Engineer: The target is the elongation factor P C-terminal domain-containing protein from Candidatus Liptonbacteria: MDNRQSMGVIANNIKKGDCVIFDGEPYEVLDKEHVAMQQRRAVVKMKIRQLKSGKVMDKSILALNEVETPEDLEKGTAVFVYSKGQEYWFHEAGKPQNRFVLKEEFIGTQGKFLKSQMEVNTLSFDGKIIKINLPVKYEYKIVEAPPAVKGATAAGGGKPAKIETGAMVSVPMFVEAGDVIIVNTEKGEYVSKA

The starting nanobody, numbered sequentially along its chain, is: QVQLVESGGGLVQAGDSLRLSCAASGRTSSIYAVAWFRQAPGKEREFVAAILWSSGSTYYADSVRGRFTISKDNAKNTVNLRMNSLKSEDTAIYYCAALVSTLGGPLNNEKGYDYWGQGTQVTVSS

Structure prediction before any mutation:
Amino acid sequence: MDNRQSMGVIANNIKKGDCVIFDGEPYEVLDKEHVAMQQRRAVVKMKIRQLKSGKVMDKSILALNEVETPEDLEKGTAVFVYSKGQEYWFHEAGKPQNRFVLKEEFIGTQGKFLKSQMEVNTLSFDGKIIKINLPVKYEYKIVEAPPAVKGATAAGGGKPAKIETGAMVSVPMFVEAGDVIIVNTEKGEYVSKA
Amino acid sequence: QVQLVESGGGLVQAGDSLRLSCAASGRTSSIYAVAWFRQAPGKEREFVAAILWSSGSTYYADSVRGRFTISKDNAKNTVNLRMNSLKSEDTAIYYCAALVSTLGGPLNNEKGYDYWGQGTQVTVSS
């Protein structure tokens, strides 16, 4: 028996972003909820995406049951080239001829933070990319920002500004068009001026 | 399951044109991309061209860009490779391959393709 291809993990220990195997097919875990029930065994509810089809589905498993996970995940780096329509084009780092395309539904809301020539981390299984991770912090130029409201003490929010990639980010009142800011790409939130 | 059958290969003269077809059947709605690869005698299999199934976006190897055109006939679930200005170095067995995943991987890497045809021989003589 060859244990190097997979291993069992208690369902409650599965995390968002992990890869799991059901019926011999790999899935990415998009979200997870632990549900405790009176006088009943706890259940983990997972939202998962089938890698082959991209289909999203829900799966419920007893929290203490084992779930198969793969051992042969490959980490890599890719460079974002551009987007067109619902297609996001990348190339492998150092190999511009090795192009791949991800659909907008795979990229999600973080697509608005992809900037030409940005390096992203990739996770692959069986030659297919199952996850990309943008740098947690990255620099963006403000292209549009409303003027400060005279006398405002905008605690907790500031004003909406548009960055060079088209995303809207709430920034402090002192930020102006032309400024370069640092954004947390996971949360879509302003961190500081650059 | 997806099945792929190539056709259109043959013997031609340098400078001629040839059209290859790849008929897809089975669960074709699951196809993300179709590509052509080729293998010349004594050489490793190499990428030729790819087309995204739904959008029709194309990508070509540098060696064939401008001479070859990949296209899809939606009504027939067929991917065609029109090869113009053929050269002796284009002599190879041509394979079509289907990528079923909606995620991704390099379009020019054969490792990522899930289903393969049996190939069709193209021979270009001087």

Analyst: None of these binders has been made or tested, so every structure and binding effect is a prediction.

Engineer: What does L103M/G104N/G112K do in the binder's CDR3? L103 packs against target L51, F106 and I130, while the backbones of G104 and G112 hydrogen-bond to target I129 and K128, respectively.

Analyst: Predicted binding is reduced. M103 only grazes target V101, N104 rests on K128 without the backbone bond, and K112 skims D126 and G127. Binder K111 also leaves target G127, and binder D114 loses its salt bridge to K128. The loop seems to sit less snugly, though no single change can be blamed.

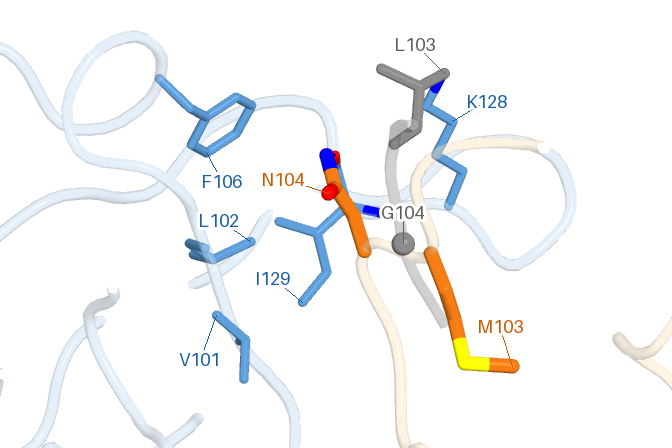
L103M and G104N near target V101, L102, F106, K128 and I129, with the old binder laid onto the new pose, old side chains gray, new ones orange and target residues blue. The close-ups each come from a single predicted structure, whose polar contacts are dashed; the text counts only contacts that most of the models share.

Engineer: What about N108Y? This CDR3 asparagine hydrogen-bonds to the target's Q97 backbone and to N98, which it also lies against.

Analyst: The variant is much less likely to bind, by the model, and has no reliable placement on the target. A bulky ring probably cannot reproduce the close polar fit of a small amide.

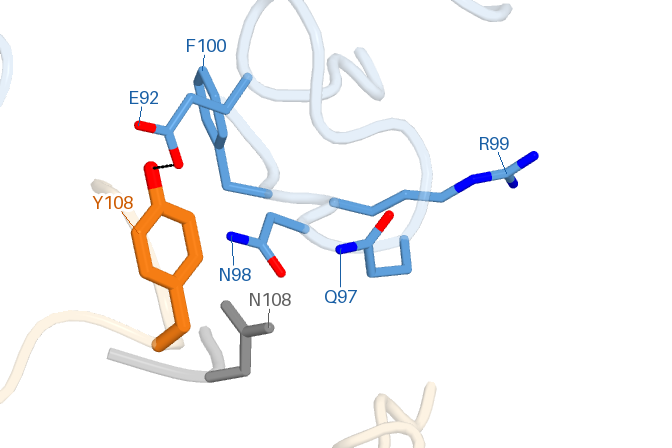
N108Y with target E92, Q97, N98, R99 and F100.

Engineer: And L52T/Y115F? In CDR2, L52 lies against target E87 and V101, while Y115 in CDR3 has no lasting target contact.

Analyst: The pair is predicted to weaken binding. T52 hydrogen-bonds to target E87 and touches W89, but gives up V101, which binder Y32 now packs against. F115 stays off the target. The new hydrogen bond may not repay the loss of leucine's nonpolar reach, but the two changes are not separated.

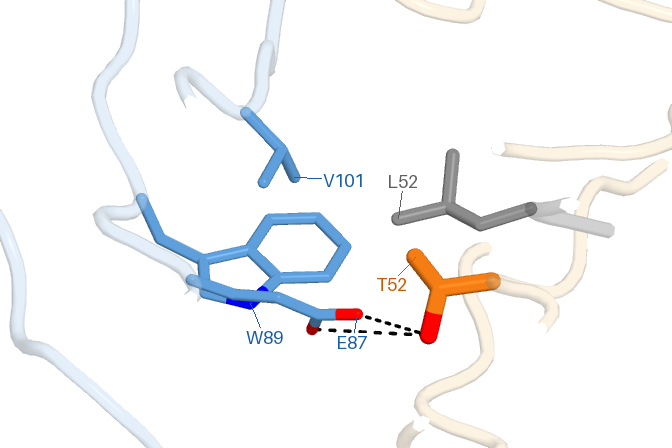
L52T with target E87, W89 and V101.

Engineer: How does S55R/Y59D/S101R fare? In CDR2, S55 hydrogen-bonds to target E87, and Y59 lies along Q97 and R99, bonding to the Q97 backbone. S101 in CDR3 touches target K128.

Analyst: Predicted binding falls sharply, and no dependable complex emerges. Although R55 and D59 might seem to complement nearby target charges, the changes remove a compact hydroxyl and an aromatic surface, and may crowd target K128 with another positive charge. Any of these could contribute.

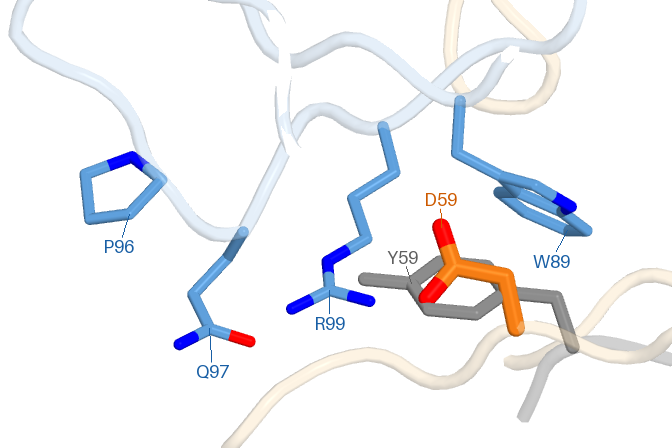
Y59D with target W89, P96, Q97 and R99.

Engineer: What happens with L103E alone, replacing the leucine that sits against target L51, F106 and I130?

Analyst: It is predicted to weaken binding. E103 leaves that hydrophobic patch to lie against target K52, and binder K111 loses touch with target G127. A carboxylate is costly to bury, which probably explains its turning away.

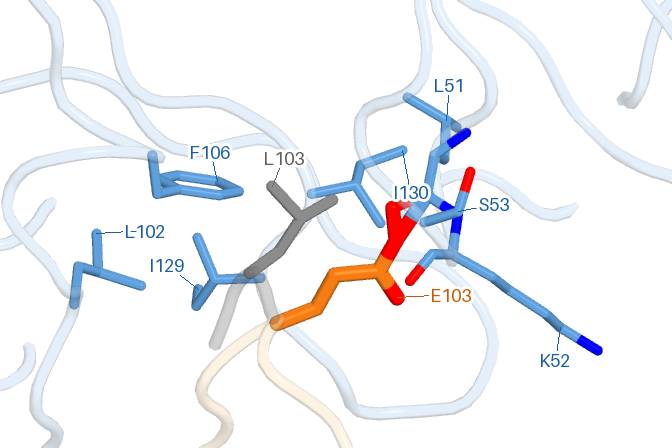
L103E with target L51, K52, S53, L102, F106, I129 and I130.

Engineer: How about L52H, at the binder leucine touching target E87 and V101?

Analyst: This variant is less likely to bind, by the model. H52 keeps only V101. Binder S55 and S57 lose their hydrogen bonds to target E87, though binder S54 gains one, and Y59 loses its bond to the target's Q97 backbone. The rigid ring appears to shift its CDR2 neighbors.

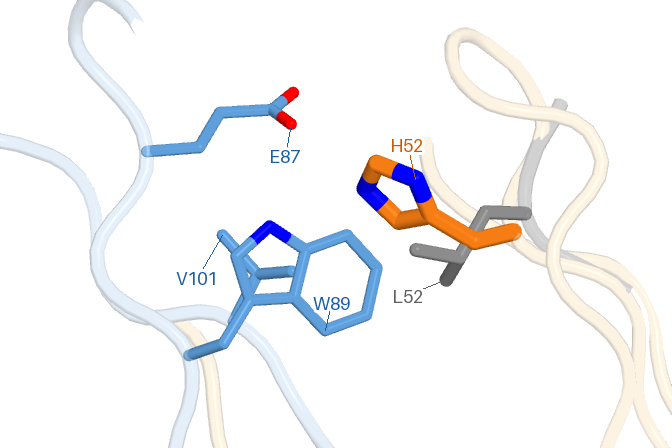
L52H near target E87, W89 and V101, with the old binder laid onto the new pose.

Engineer: What does L107R do? This CDR3 leucine rests on target W89, and its backbone pairs with that of target R99.

Analyst: It is predicted to weaken binding greatly, leaving the nanobody's position uncertain. Leucine's shape probably fits the tryptophan while allowing the backbones to meet, whereas arginine brings extra length and a positive charge near target R99.

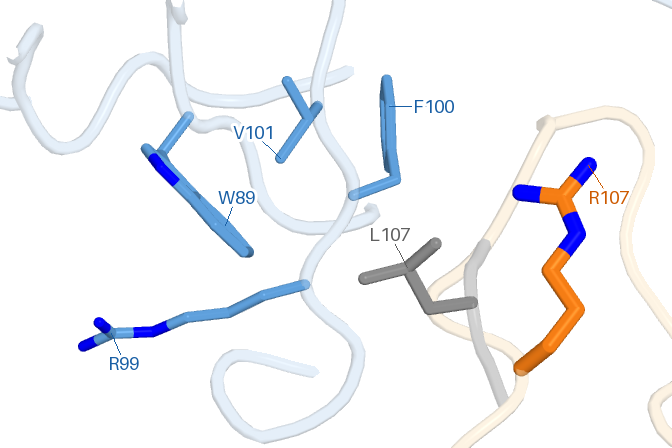
L107R with target W89, R99, F100 and V101.

Engineer: And L52A/L107I/N108R? The original residues contact target E87 and V101, W89 and R99, and Q97 and N98, respectively.

Analyst: Predicted binding is greatly reduced, with no trustworthy arrangement to inspect. Alanine shortens one side chain, isoleucine moves a branch toward the backbone, and arginine replaces a compact amide. With all these disturbed together, I cannot say whether isoleucine alone would be tolerated.

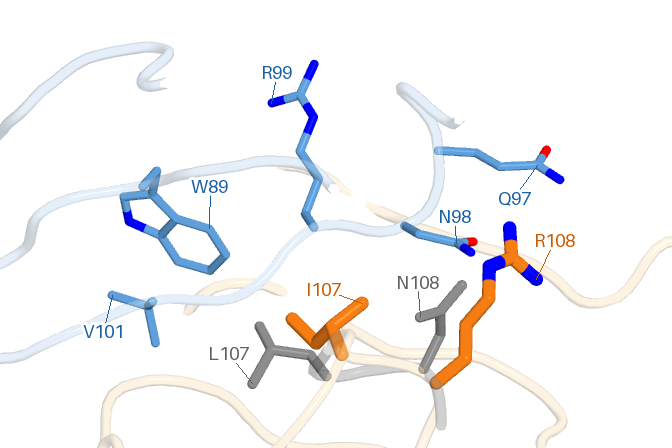
L107I and N108R with target W89, Q97, N98, R99 and V101.

Engineer: What about K111Y in CDR3, where the lysine leans on target G127?

Analyst: By the model, the variant is far less likely to bind, and it finds no convincing position. That modest contact does not explain so large an effect, though lysine's charge or flexibility may matter.

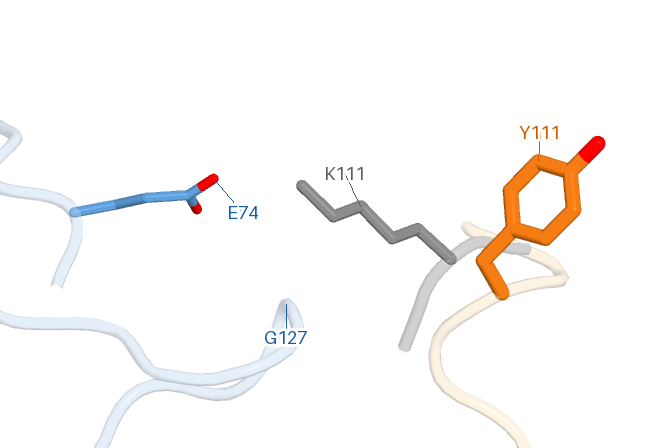
K111Y with target E74 and G127.

Engineer: What does G104A do? The glycine pairs backbone to backbone with target I129.

Analyst: It is predicted to strengthen binding, so this variant becomes the parent sequence. A104 keeps the I129 bond, and binder S101 gains a hydrogen bond to the target's K52 backbone, while binder K111 leaves G127. The small methyl group may restrain the loop in a useful shape without crowding it.

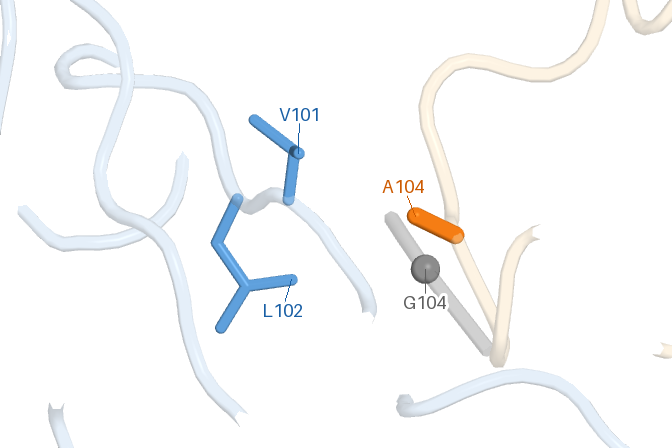
G104A with target V101 and L102.

Engineer: On that parent sequence, how does L52P fare? Binder L52 now touches target E87, W89 and V101.

Analyst: Predicted binding drops steeply, and the model cannot place the binder with confidence. Proline lacks leucine's reach and a backbone NH, so it may both remove packing and distort CDR2.

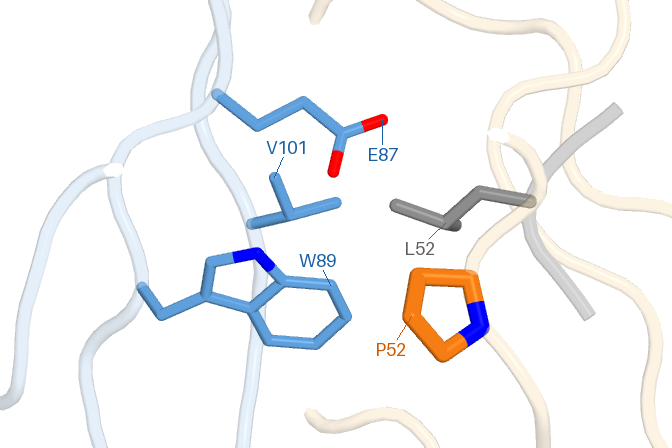
L52P with target E87, W89 and V101.

Engineer: And D114R, reversing the CDR3 charge that forms a salt bridge with target K128?

Analyst: Predicted binding is essentially unchanged, and the parent sequence keeps D114. R114 makes no persistent target contact, while binder S101 and T102 each lose a hydrogen bond to the target's K52 backbone. The salt bridge seems dispensable, perhaps because exposed charges are already well served by water.

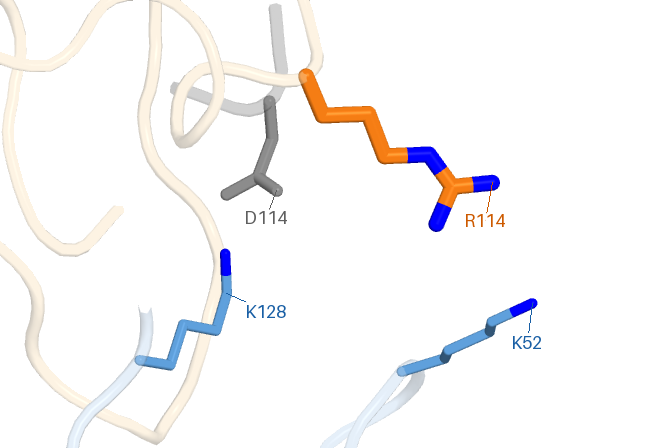
D114R with target K52 and K128.

Engineer: What comes of T102P/L103I/P106I in CDR3? T102 hydrogen-bonds to the target's K52 backbone and touches S53. L103 contacts target L51, K52, F106, K128 and I130, and P106 lies on target E92 and N98.

Analyst: Predicted binding is improved, and all three changes enter the parent sequence. P102 rests on target K52 without the hydrogen bonds, and binder S101 loses its bond there too. I103 keeps only K128 and I130, while I106 adds target F100 and binder L107 now packs against target R99. The added nonpolar contact and a reshaped loop may outweigh the losses, but the credit belongs to the set.

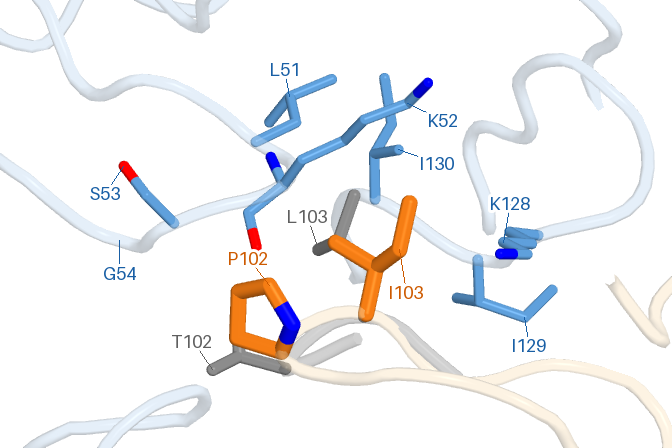
L103I and T102P with target L51, K52, S53, G54, K128, I129 and I130.

Engineer: How about L99D/G112I, also in CDR3? Binder L99 has no stable target contact, and G112 only brushes target G127 and K128.

Analyst: The variant is more likely to bind, by the model, and becomes the parent sequence. D99 takes over from D114 in the salt bridge with target K128, and I112 packs against G127 and K128. Binder I106 gains a backbone bond to target G127 and contact with I129. Binder S57 reaches target W89, though L107 stops packing on R99. The pair plausibly secures both the charged tip and the nonpolar stem of K128, but neither change is assessed alone.

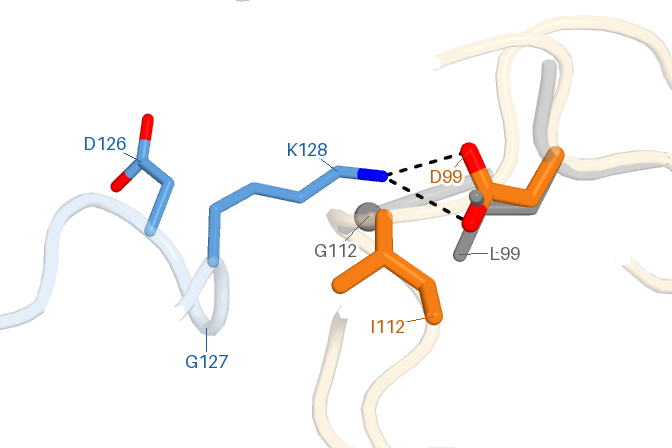
G112I and L99D near target D126, G127 and K128, with the old binder laid onto the new pose.

Engineer: What does L52K/A104S/L107Q do? L52 touches target V101, A104 pairs with the target's I129 backbone, and L107 rests on target W89 while pairing with the R99 backbone.

Analyst: It is predicted to weaken binding severely, with no credible docked structure. Each change puts a polar or charged group in place of a nonpolar one, which probably costs packing, though their separate shares are unknown.

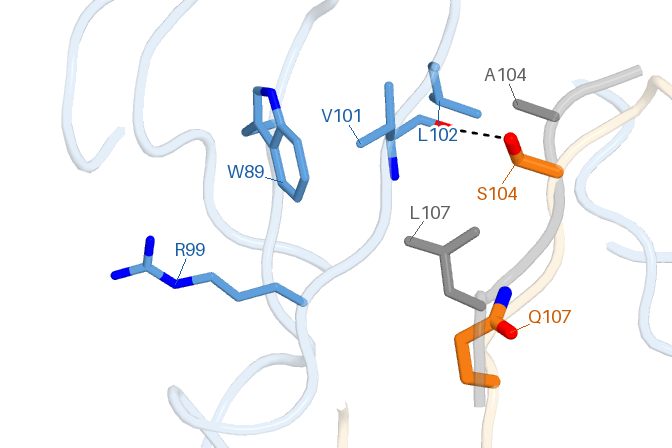
A104S and L107Q with target W89, R99, V101 and L102.

Engineer: Which design is best overall?

Analyst: The one carrying L99D/T102P/L103I/G104A/P106I/G112I, whose modelled interface is confident and whose predicted binding is far better than at the start: QVQLVESGGGLVQAGDSLRLSCAASGRTSSIYAVAWFRQAPGKEREFVAAILWSSGSTYYADSVRGRFTISKDNAKNTVNLRMNSLKSEDTAIYYCAADVSPIAGILNNEKIYDYWGQGTQVTVSS

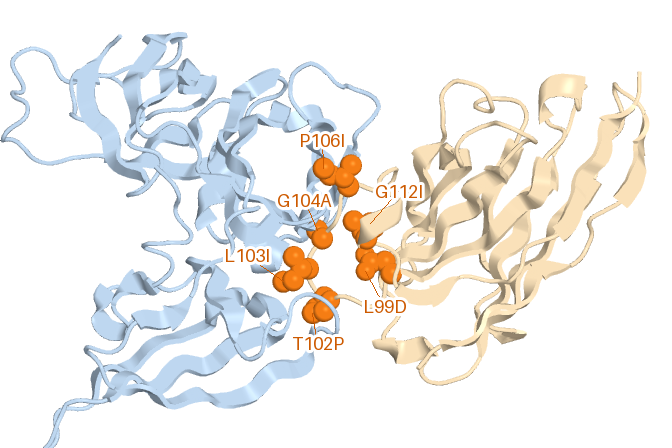
The whole final complex, with the target pale blue, the binder pale orange and side chains that differ from the start as orange spheres.

Engineer: So what does this target want from a binder?

Analyst: The predictions favor a CDR3 that pairs backbones with the target, through A104 to I129, I106 to G127 and L107 to R99. They favor alanine over glycine at binder position 104, leucine at 107 against target W89, and a compact asparagine at 108 for target Q97 and N98. As parts of combinations, they also favor proline at 102, isoleucines at 103 and 106, and D99 with I112 around target K128. Binder K111, which ends up in a salt bridge with target D126, is worth keeping, whereas the charge at 114 appears to matter little.

In CDR2, the favored design keeps leucine at 52 against target V101, serine hydroxyls at 55 and 57 for target E87, and the Y59 ring along target W89, Q97 and R99. The predictions argue against charge at binder positions 103 and 107, tyrosine at 108 or 111, and histidine or proline at 52.